The starting design is a nanobody that sits against a largely helical face of its target, a co-chaperone DjlA N-terminal domain-containing protein from Xanthomonadaceae. All structures and binding outcomes here are computed predictions, not experimental measurements.

Target: MMDVPNCLLKAIRDYRAQHALPQPFSECLDRLEAQGFSLLREPAASDRGVRWHAAGFVVHYVALALDDHRVSEREMGNILALKRIYRLDEGDLLALQRQAIADLLRLETAKLLADERVDDLELMHQADLQRALGLGYDEYLRLTRDSIRPVVEQMLEEARGGSGQRQDEIIRRLQALQTVLRVDRATMTAIWPD

Starting nanobody: QVQLVESGGGLVQPGGSLRLSCAASGFTISSYDMSWVRQAPGEGFEWVSSILFDGSILDGDSAKGRFTTSRDDAKNTLYLQMSNLQPEDTGVYYCATSFFLWDIFEIFSWGQGTQVTVSS

A model of the two together, with the target as the first chain:
């Protein structure tokens, strides 16, 4: 009996609890639980329902593999192994599980907004997520923007209505996001006060 | 009380130079993204240049190669050094506290502005 990592076992347990699984994918998880990352490939990987759930499972695994916003080299190897087991190519996670990815990016961004300080390792955390999820830079930017724009707009509205310490506090939290997710801007549309 | 007071505007010939100043009070200038914004007669506002809280500088298309934004933290003052001025640069120049993210540009406070006129 091969040892299966605690992170993988937790991911399998969580996914079963959160979803009503079609039997083909429930059987996929049984094989994964029994063999862990020694499983070379999933025989049912061509089934469309299996592909959809496999992509969702991989996104869930990425969420669990994050430790203080990072993906270790070992966990990155495990993520790549899962993609190979389920025959998921570049872009398949996004094509199959856009909402799950958007939810993950929103939650990770919310954690960054709670931190008033930024360091170089947080910038690496964003690159880790792009690599783990198979996202191009433009796709990552669009998803992050769409996912958290309402929260950012609400914080800006609150800062606009506040002053002094309250405004400074809100701005410092937004600056943490600004530093970690900074991208060059080619064009801006100014929002002018009345 | 946040206050921003711009100065240094005036009349200059094409190709000339001006240095704008923005004296800030009621807050620490290095804690905010600070921006220069201008308005030509009869036109809307145009973002010119910014220096972010971390010292990074962002320049609009009109500023690249000609204008330099800087700040003096000890004097709590923002500067815009303008060179090679052209008639299209004519307008009122405002200093502002601001925030940038993606395509969002937010202004929280700004001054009354200083007039820059470029004519032959």
């Amino acid at each position: 009996m091969m040892d299966v990592p605690n992170c993988l076992l937790k991911a399998i347990r969580d996914y079963r609890a959160q979803h009503a699984l079609p039997q083909p994918f429930s059987e996929c998880l049984d094989r994964l639980e029994a063999q862990g990352f020694s499983l070379l490939r999933e025989p049912a990987a061509s089934d469309r329902g299996v592909r959809w759930h496999a992509a969702g499972f991989v996104v869930h695994y990425v969420a669990l593999a994050l430790d203080d916003h990072r993906v270790s080299e070992r966990e990155m190897g495990n993520i790549l192994a899962l993609k190979r087991i389920y025959r998921l190519d570049e872009g398949d996670l996004l094509a199959l599980q856009r909402q799950a990815i958007a939810d993950l990016l929103r939650l990770e961004t919310a954690k960054l907004l709670a931190d008033e300080r930024v360091d170089d390792l947080e910038l690496m955390h964003q690159a880790d997520l792009q690599r783990a999820l198979g996202l191009g830079y433009d796709e990552y930017l669009r998803l992050t923007r769409d996912s958290i724009r309402p929260v950012v707009e609400q914080m800006l509205e609150e800062a606009r209505g506040g002053s002094g310490q309250r405004q400074d506090e809100i701005i410092r939290r937004l600056q943490a996001l600004q530093t970690v997710l900074r991208v060059d801007r080619a064009t801006m549309t100014a929002i002018w006060p009345d | 009380q946040v206050q921003l007071v711009e100065s240094g505007g005036g009349l200059v010939q094409p190709g000339g130079s001006l240095r704008l100043s923005c004296a800030a009070s009621g807050f620490t200038i290095s804690s905010y993204d600070m921006s220069w914004v201008r308005q030509a007669p009869g036109e809307g506002f145009e973002w010119v240049s910014s220096i972010l809280f971390d010292g990074s500088i962002l320049d609009g298309d009109s500023a690249k190669g000609r204008f330099t934004t800087s700040r003096d933290d000890a004097k709590n003052t923002l500067y815009l050094q303008m060179s090679n001025l052209q008639p299209e640069d004519t307008g009122v120049y405002y200093c502002a506290t601001s925030f940038f993210l993606w395509d969002i540009f937010e202004i929280f406070s700004w001054g009354q502005g200083t007039q820059v006129t470029v004519s032959s």

Numbering runs sequentially along each chain, without antibody conventions, and every residue above 120 is the target's. CDR3 makes most of the contacts: F99, L101 and W102 cover a hydrophobic stretch including I148, V152, L156 and L174, while D103 and E106 pair with R149 and R160. CDR1 hydrogen-bonds to Q167, D168 and Q175, and F105 joins framework residues around W192. Each trial modifies the incumbent, the best design so far.

Trial 1 substitutes S to K at position 31 and D to R at position 103, which is expected to weaken binding greatly. The model finds no reliable pose. D103 had paired with the target's R149, so charge repulsion is plausible, though K31 may also contribute.

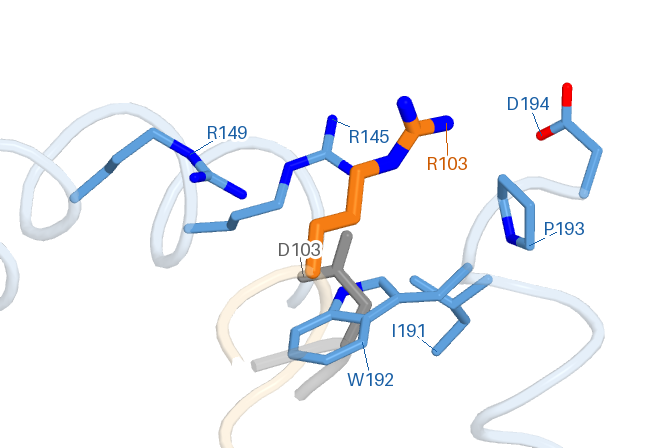
D to R at position 103 near target R145 and R149, with the old side chain gray, the new one orange and target residues blue. The close-ups each come from a single predicted structure, whose polar contacts are dashed; some don't hold up in repeat predictions, and the text doesn't count them.

Trial 2 combines L to D at position 101, W to Q at 102 and F to I at 105. This likely disfavors complex formation strongly, and again no convincing pose emerges. Polar groups replace side chains that covered V152 and its neighbors, probably sacrificing hydrophobic burial, and the ring against W192 goes too.

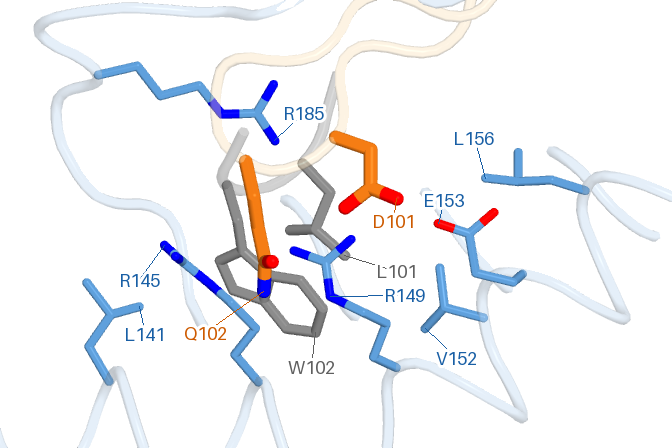
W to Q at 102 and L to D at 101, laid onto the earlier pose, near target R145, R149 and V152.

Trial 3 makes S to I at position 31 and F to I at 100. By the model's reckoning, this is a stronger binder, and it becomes the incumbent. I31 keeps serine's backbone hydrogen bond to Q175 and adds packing against D168, I171 and R172. That may outweigh the loosening at 100, where isoleucine gives up contact with M188 and only grazes Q178 and R185.

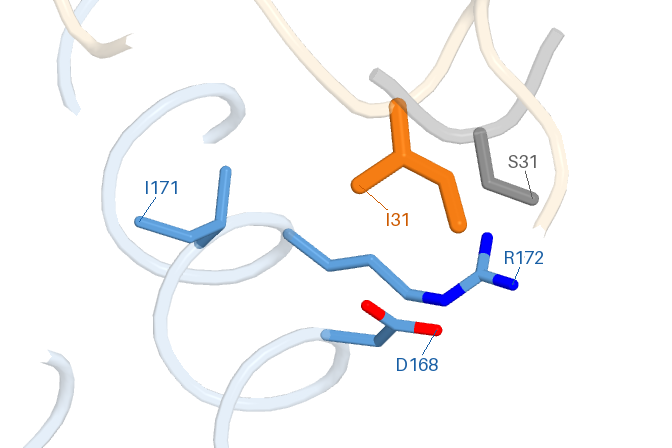
S to I at 31 beside target D168, I171 and R172.

Trial 4 tries F to Y at position 99 and I to L at 100. Against the incumbent, it roughly ties on predicted affinity and is set aside. Y99 preserves the ring's packing and hydrogen-bonds to Q178, while L100 reaches M188, without evident benefit.

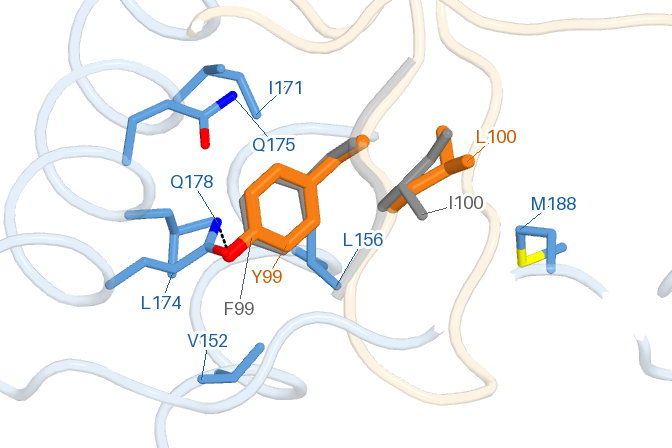
F to Y at 99 and I to L at 100 among target L156, Q178 and M188.

In trial 5, L to E at position 58 with F to Y at 105 is expected to leave binding about as is, so the incumbent stays. E58 still touches M188 and adds a hydrogen bond to its backbone. Y105 trades packing on W192 for a hydrogen bond, perhaps an even exchange.

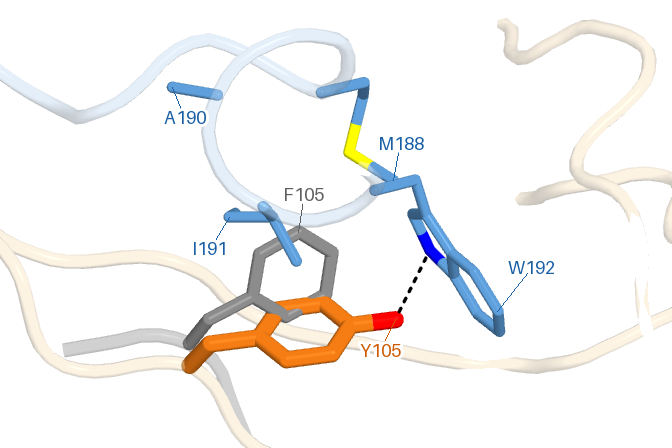
F to Y at 105 beside target I191 and W192.

Trial 6, L to Y at position 52 and L to N at 101, likely leaves complex formation unaffected and is not kept. Y52 lies against R185 as leucine did. N101 leaves V152 for V183, and F99 picks up V152. The D103–R149 salt bridge disappears, suggesting that it is dispensable.

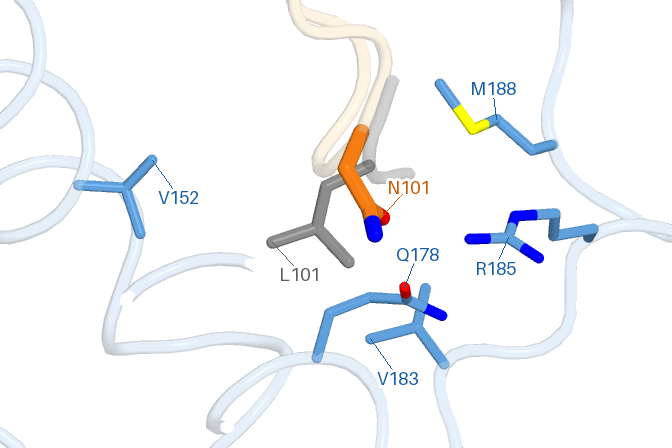
L to N at 101 near target V152, Q178 and V183.

Trial 7 brings W to Y at position 102, D to N at 103 and F to Y at 108. The model rates it a much weaker binder. N103 still hydrogen-bonds to R149 and Y108 keeps the same neighbors, but Y102 loses tryptophan's packing on I148, R149 and V183. The smaller ring is a plausible culprit, though it is not tested alone.

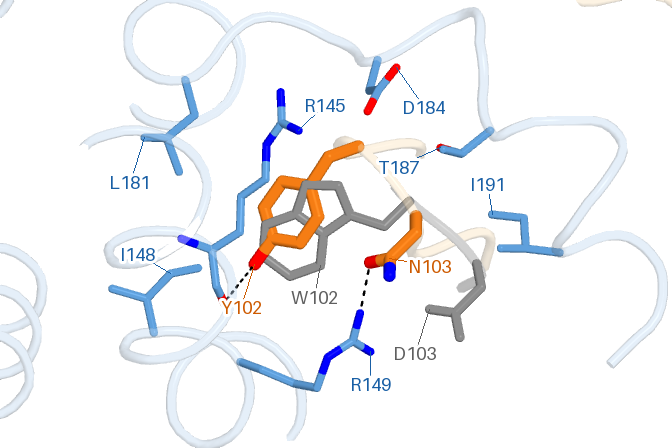
W to Y at 102 and D to N at 103 near target R145, I148 and R149.

Trial 8, F to W at position 53 and L to K at 58, about ties on computed affinity, leaving the incumbent in place. The larger CDR2 ring adds Q178 to its contacts with Q175 and R185, and K58 still rests on M188. Extra bulk here seems to buy little.

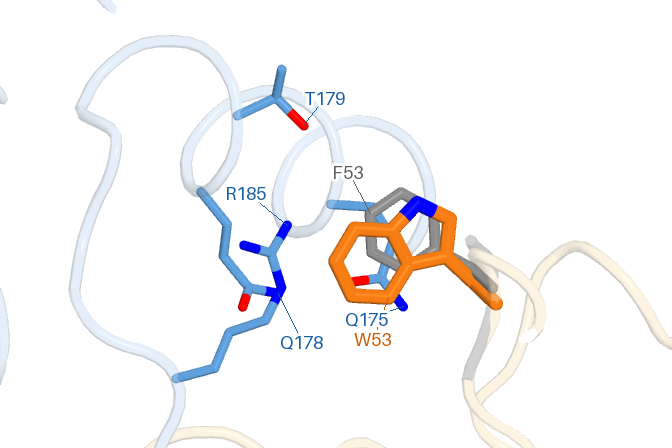
F to W at 53 beside target Q175, Q178 and R185.

Trial 9 pairs Y to R at position 32 with I to L at 100 and is expected to weaken binding. R32 forms a salt bridge with D168, but tyrosine's hydrogen bond to Q167 goes, as does neighboring I31's packing. L100 again reaches M188 and was tolerated in trial 4, so suspicion falls on the arginine.

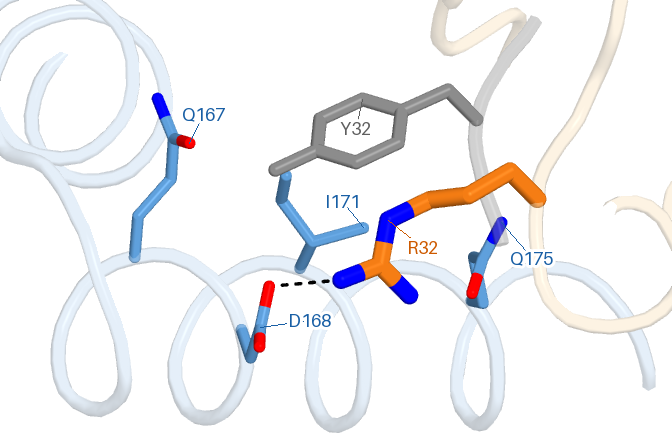
Y to R at 32 beside target Q167, D168 and I171.

Trial 10 makes L to V at position 52, F to Y at 53 and D to L at 103, which likely disfavors complex formation. V52 retains R185, while Y53 leaves it and hydrogen-bonds to Q175 and T179. L103 loses the salt bridge and hardly reaches R149 or I191. Since trial 6 tolerated losing that bridge, it is an incomplete explanation.

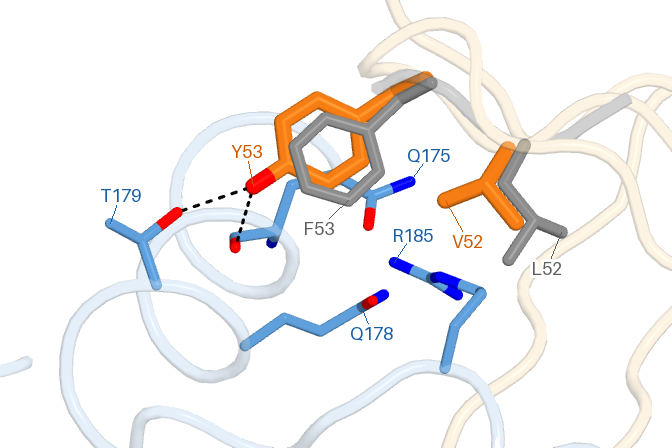
F to Y at 53 and L to V at 52 near target Q175, T179 and R185.

Trial 11 has I to V at position 31 and L to G at 52. By the model's reckoning it binds about as well as the incumbent, which stays. Valine loses D168 but still covers I171 and R172. Glycine all but lets go of R185, suggesting that position 52 contributes little.

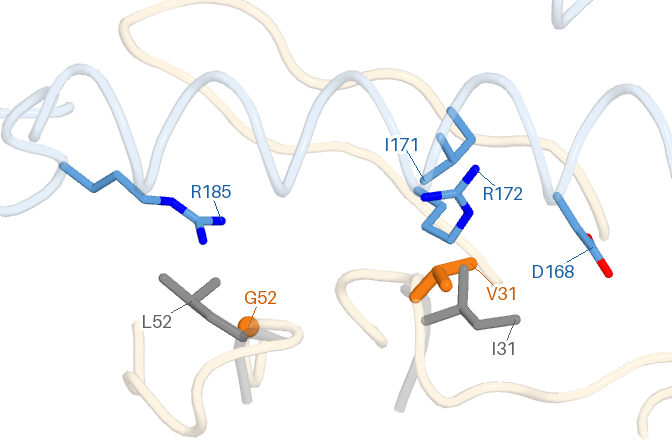
I to V at 31 and L to G at 52, with target I171, R172 and R185.

Trial 12, W to E at position 102 and I to E at 104, loses on predicted affinity. E102 only brushes the surface where tryptophan packed. E104, replacing a loosely touching isoleucine, pairs with R149 but also approaches the negative E153. The new salt bridge apparently cannot offset the lost packing and likely repulsion.

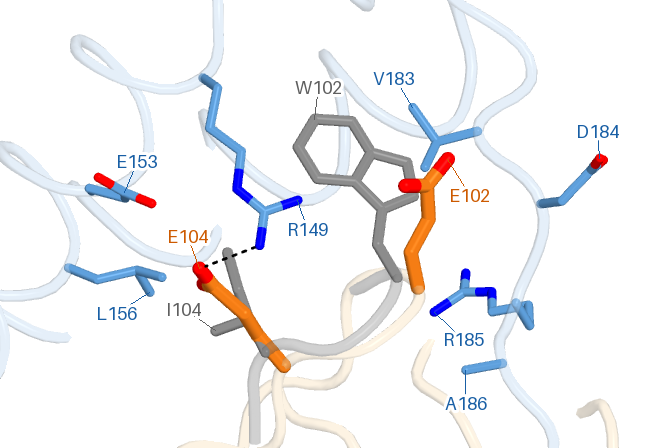
W to E at 102 and I to E at 104 near target R149, E153 and V183.

In trial 13, I to H at position 31 and F to W at 105 are expected to weaken binding. H31 keeps the backbone bond to Q175 but loses isoleucine's packing, a plausible cost. W105 stays on W192 while swapping I191 for M188 and P193.

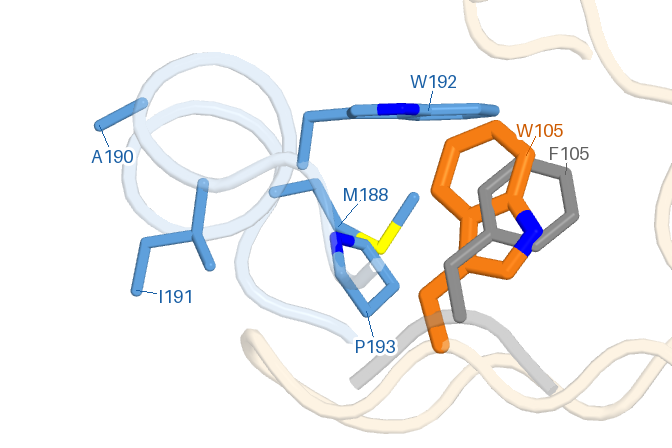
F to W at 105 among target M188, W192 and P193.

Trial 14, F to S at position 53 and L to T at 101, likely favors complex formation, and this variant becomes the incumbent. S53 hydrogen-bonds to Q175, and T101 trades packing on V152 and Q178 for a hydrogen bond to Q178. Small hydroxyl side chains may suit these glutamines, although neither substitution can be credited separately.

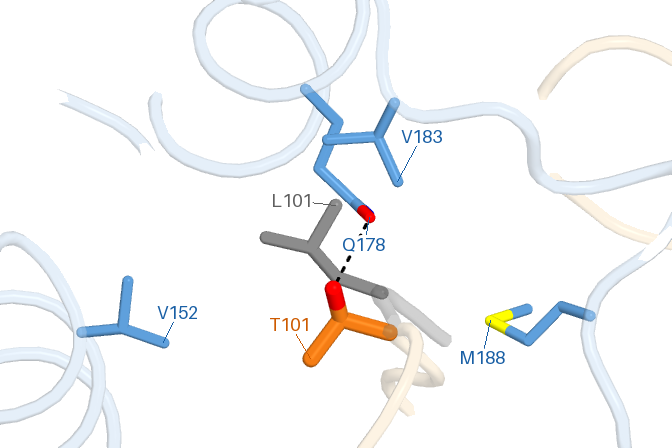
L to T at 101 near target V152 and Q178.

Trial 15 makes D to N at position 33 and I to L at 107. The model judges it a far weaker binder. D33 had a salt bridge with R185 and a hydrogen bond to Q175, whereas neutral N33 scarcely touches Q175. L107 loses contact with W192. Both substitutions look conservative, yet either could be costly.

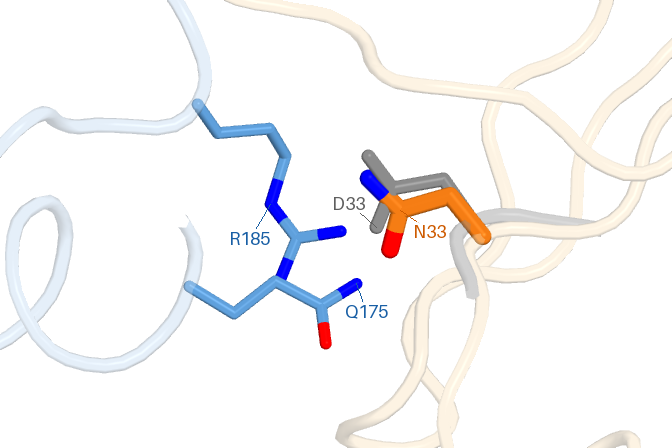
D to N at 33 near target Q175 and R185.

Trial 16 combines I to F at position 29, D to E at 54 and S to I at 56. It wins on predicted affinity and becomes the incumbent. None of the old residues held steady target contacts, and F29 still has none. The longer E54 reaches R185 for a salt bridge, and I56 packs against R185 and A186, plausibly extending the interface through CDR2.

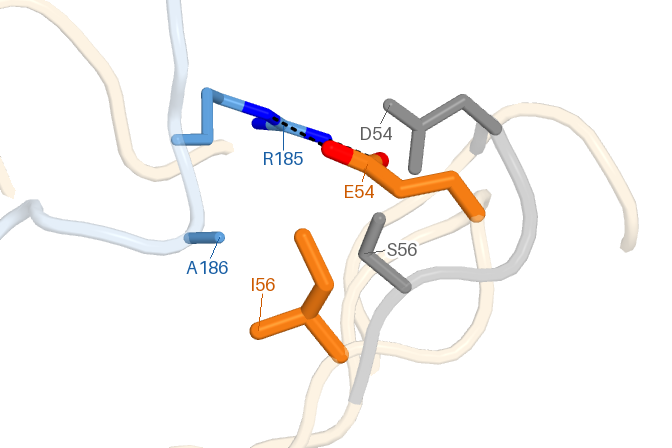
S to I at 56 and D to E at 54 beside target R185 and A186.

Trial 17, I to M at position 56 and F to M at 108, is expected to weaken binding. M56 keeps the same partners, while M108 loses A159 and Q167 and gains L156. A flexible chain may fill this site less well than a flat ring.

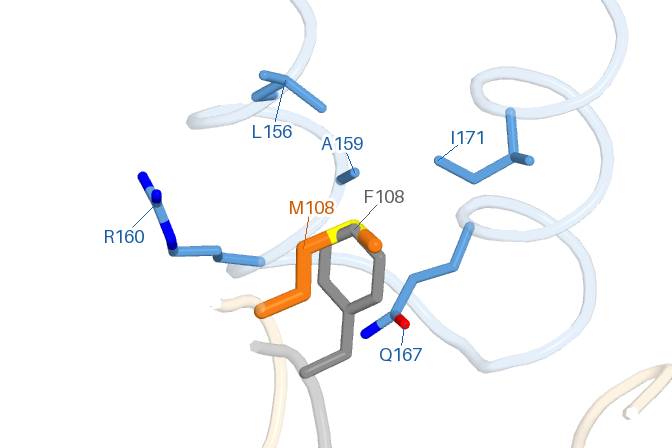
F to M at 108 among target L156, A159, R160 and Q167.

Trial 18 makes I to D at position 31, L to I at 52 and F to Y at 108, which likely disfavors complex formation strongly. No dependable pose results. D31 would put a negative charge near D168 where isoleucine packed. Y108 also appeared in trial 7's large predicted loss, so it remains a suspect.

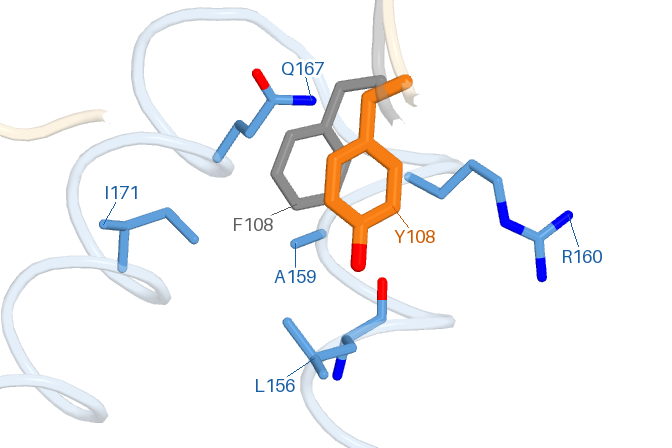
F to Y at 108, laid onto the earlier pose, near target A159, R160 and I171.

The best design is that of trial 16, carrying the substitutions from trials 3, 14 and 16. It is predicted to bind far better than the start, with a confidently modelled interface.

Final nanobody: QVQLVESGGGLVQPGGSLRLSCAASGFTFSIYDMSWVRQAPGEGFEWVSSILSEGIILDGDSAKGRFTTSRDDAKNTLYLQMSNLQPEDTGVYYCATSFITWDIFEIFSWGQGTQVTVSS

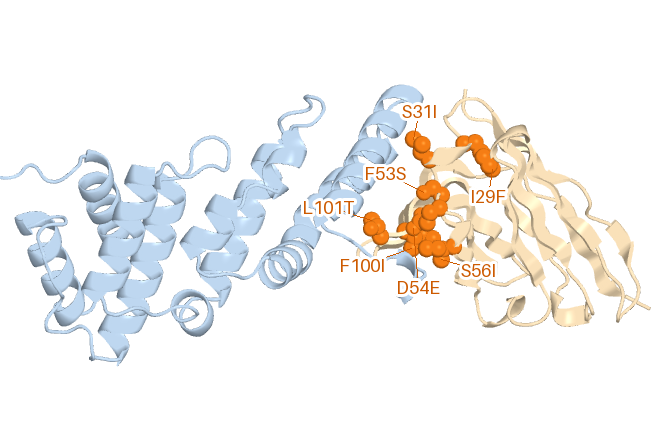
The final complex, with the target pale blue, the binder pale orange and side chains that differ from the start as orange spheres.

For this target, the predictions favor a core of hydrophobic CDR3 contacts: W102 across R145, I148 and V152, an aromatic residue at 99 over L156 and L174, and F108 against A159 and I171. They also favor a branched aliphatic residue at 31, tyrosine at 32, and packing on W192 from F105, I107 and the nanobody's framework.

Around that core, they favor small hydroxyl-bearing side chains at 53 and 101 facing Q175 and Q178, and acidic residues at 33 and 54 with isoleucine at 56 around R185. Positions 52 and 58 appear permissive. Because substitutions came in groups, these preferences are inferences, but they argue against replacing W102 or F108, putting charge or histidine at 31, placing arginine opposite R149, or giving up good packing for a salt bridge.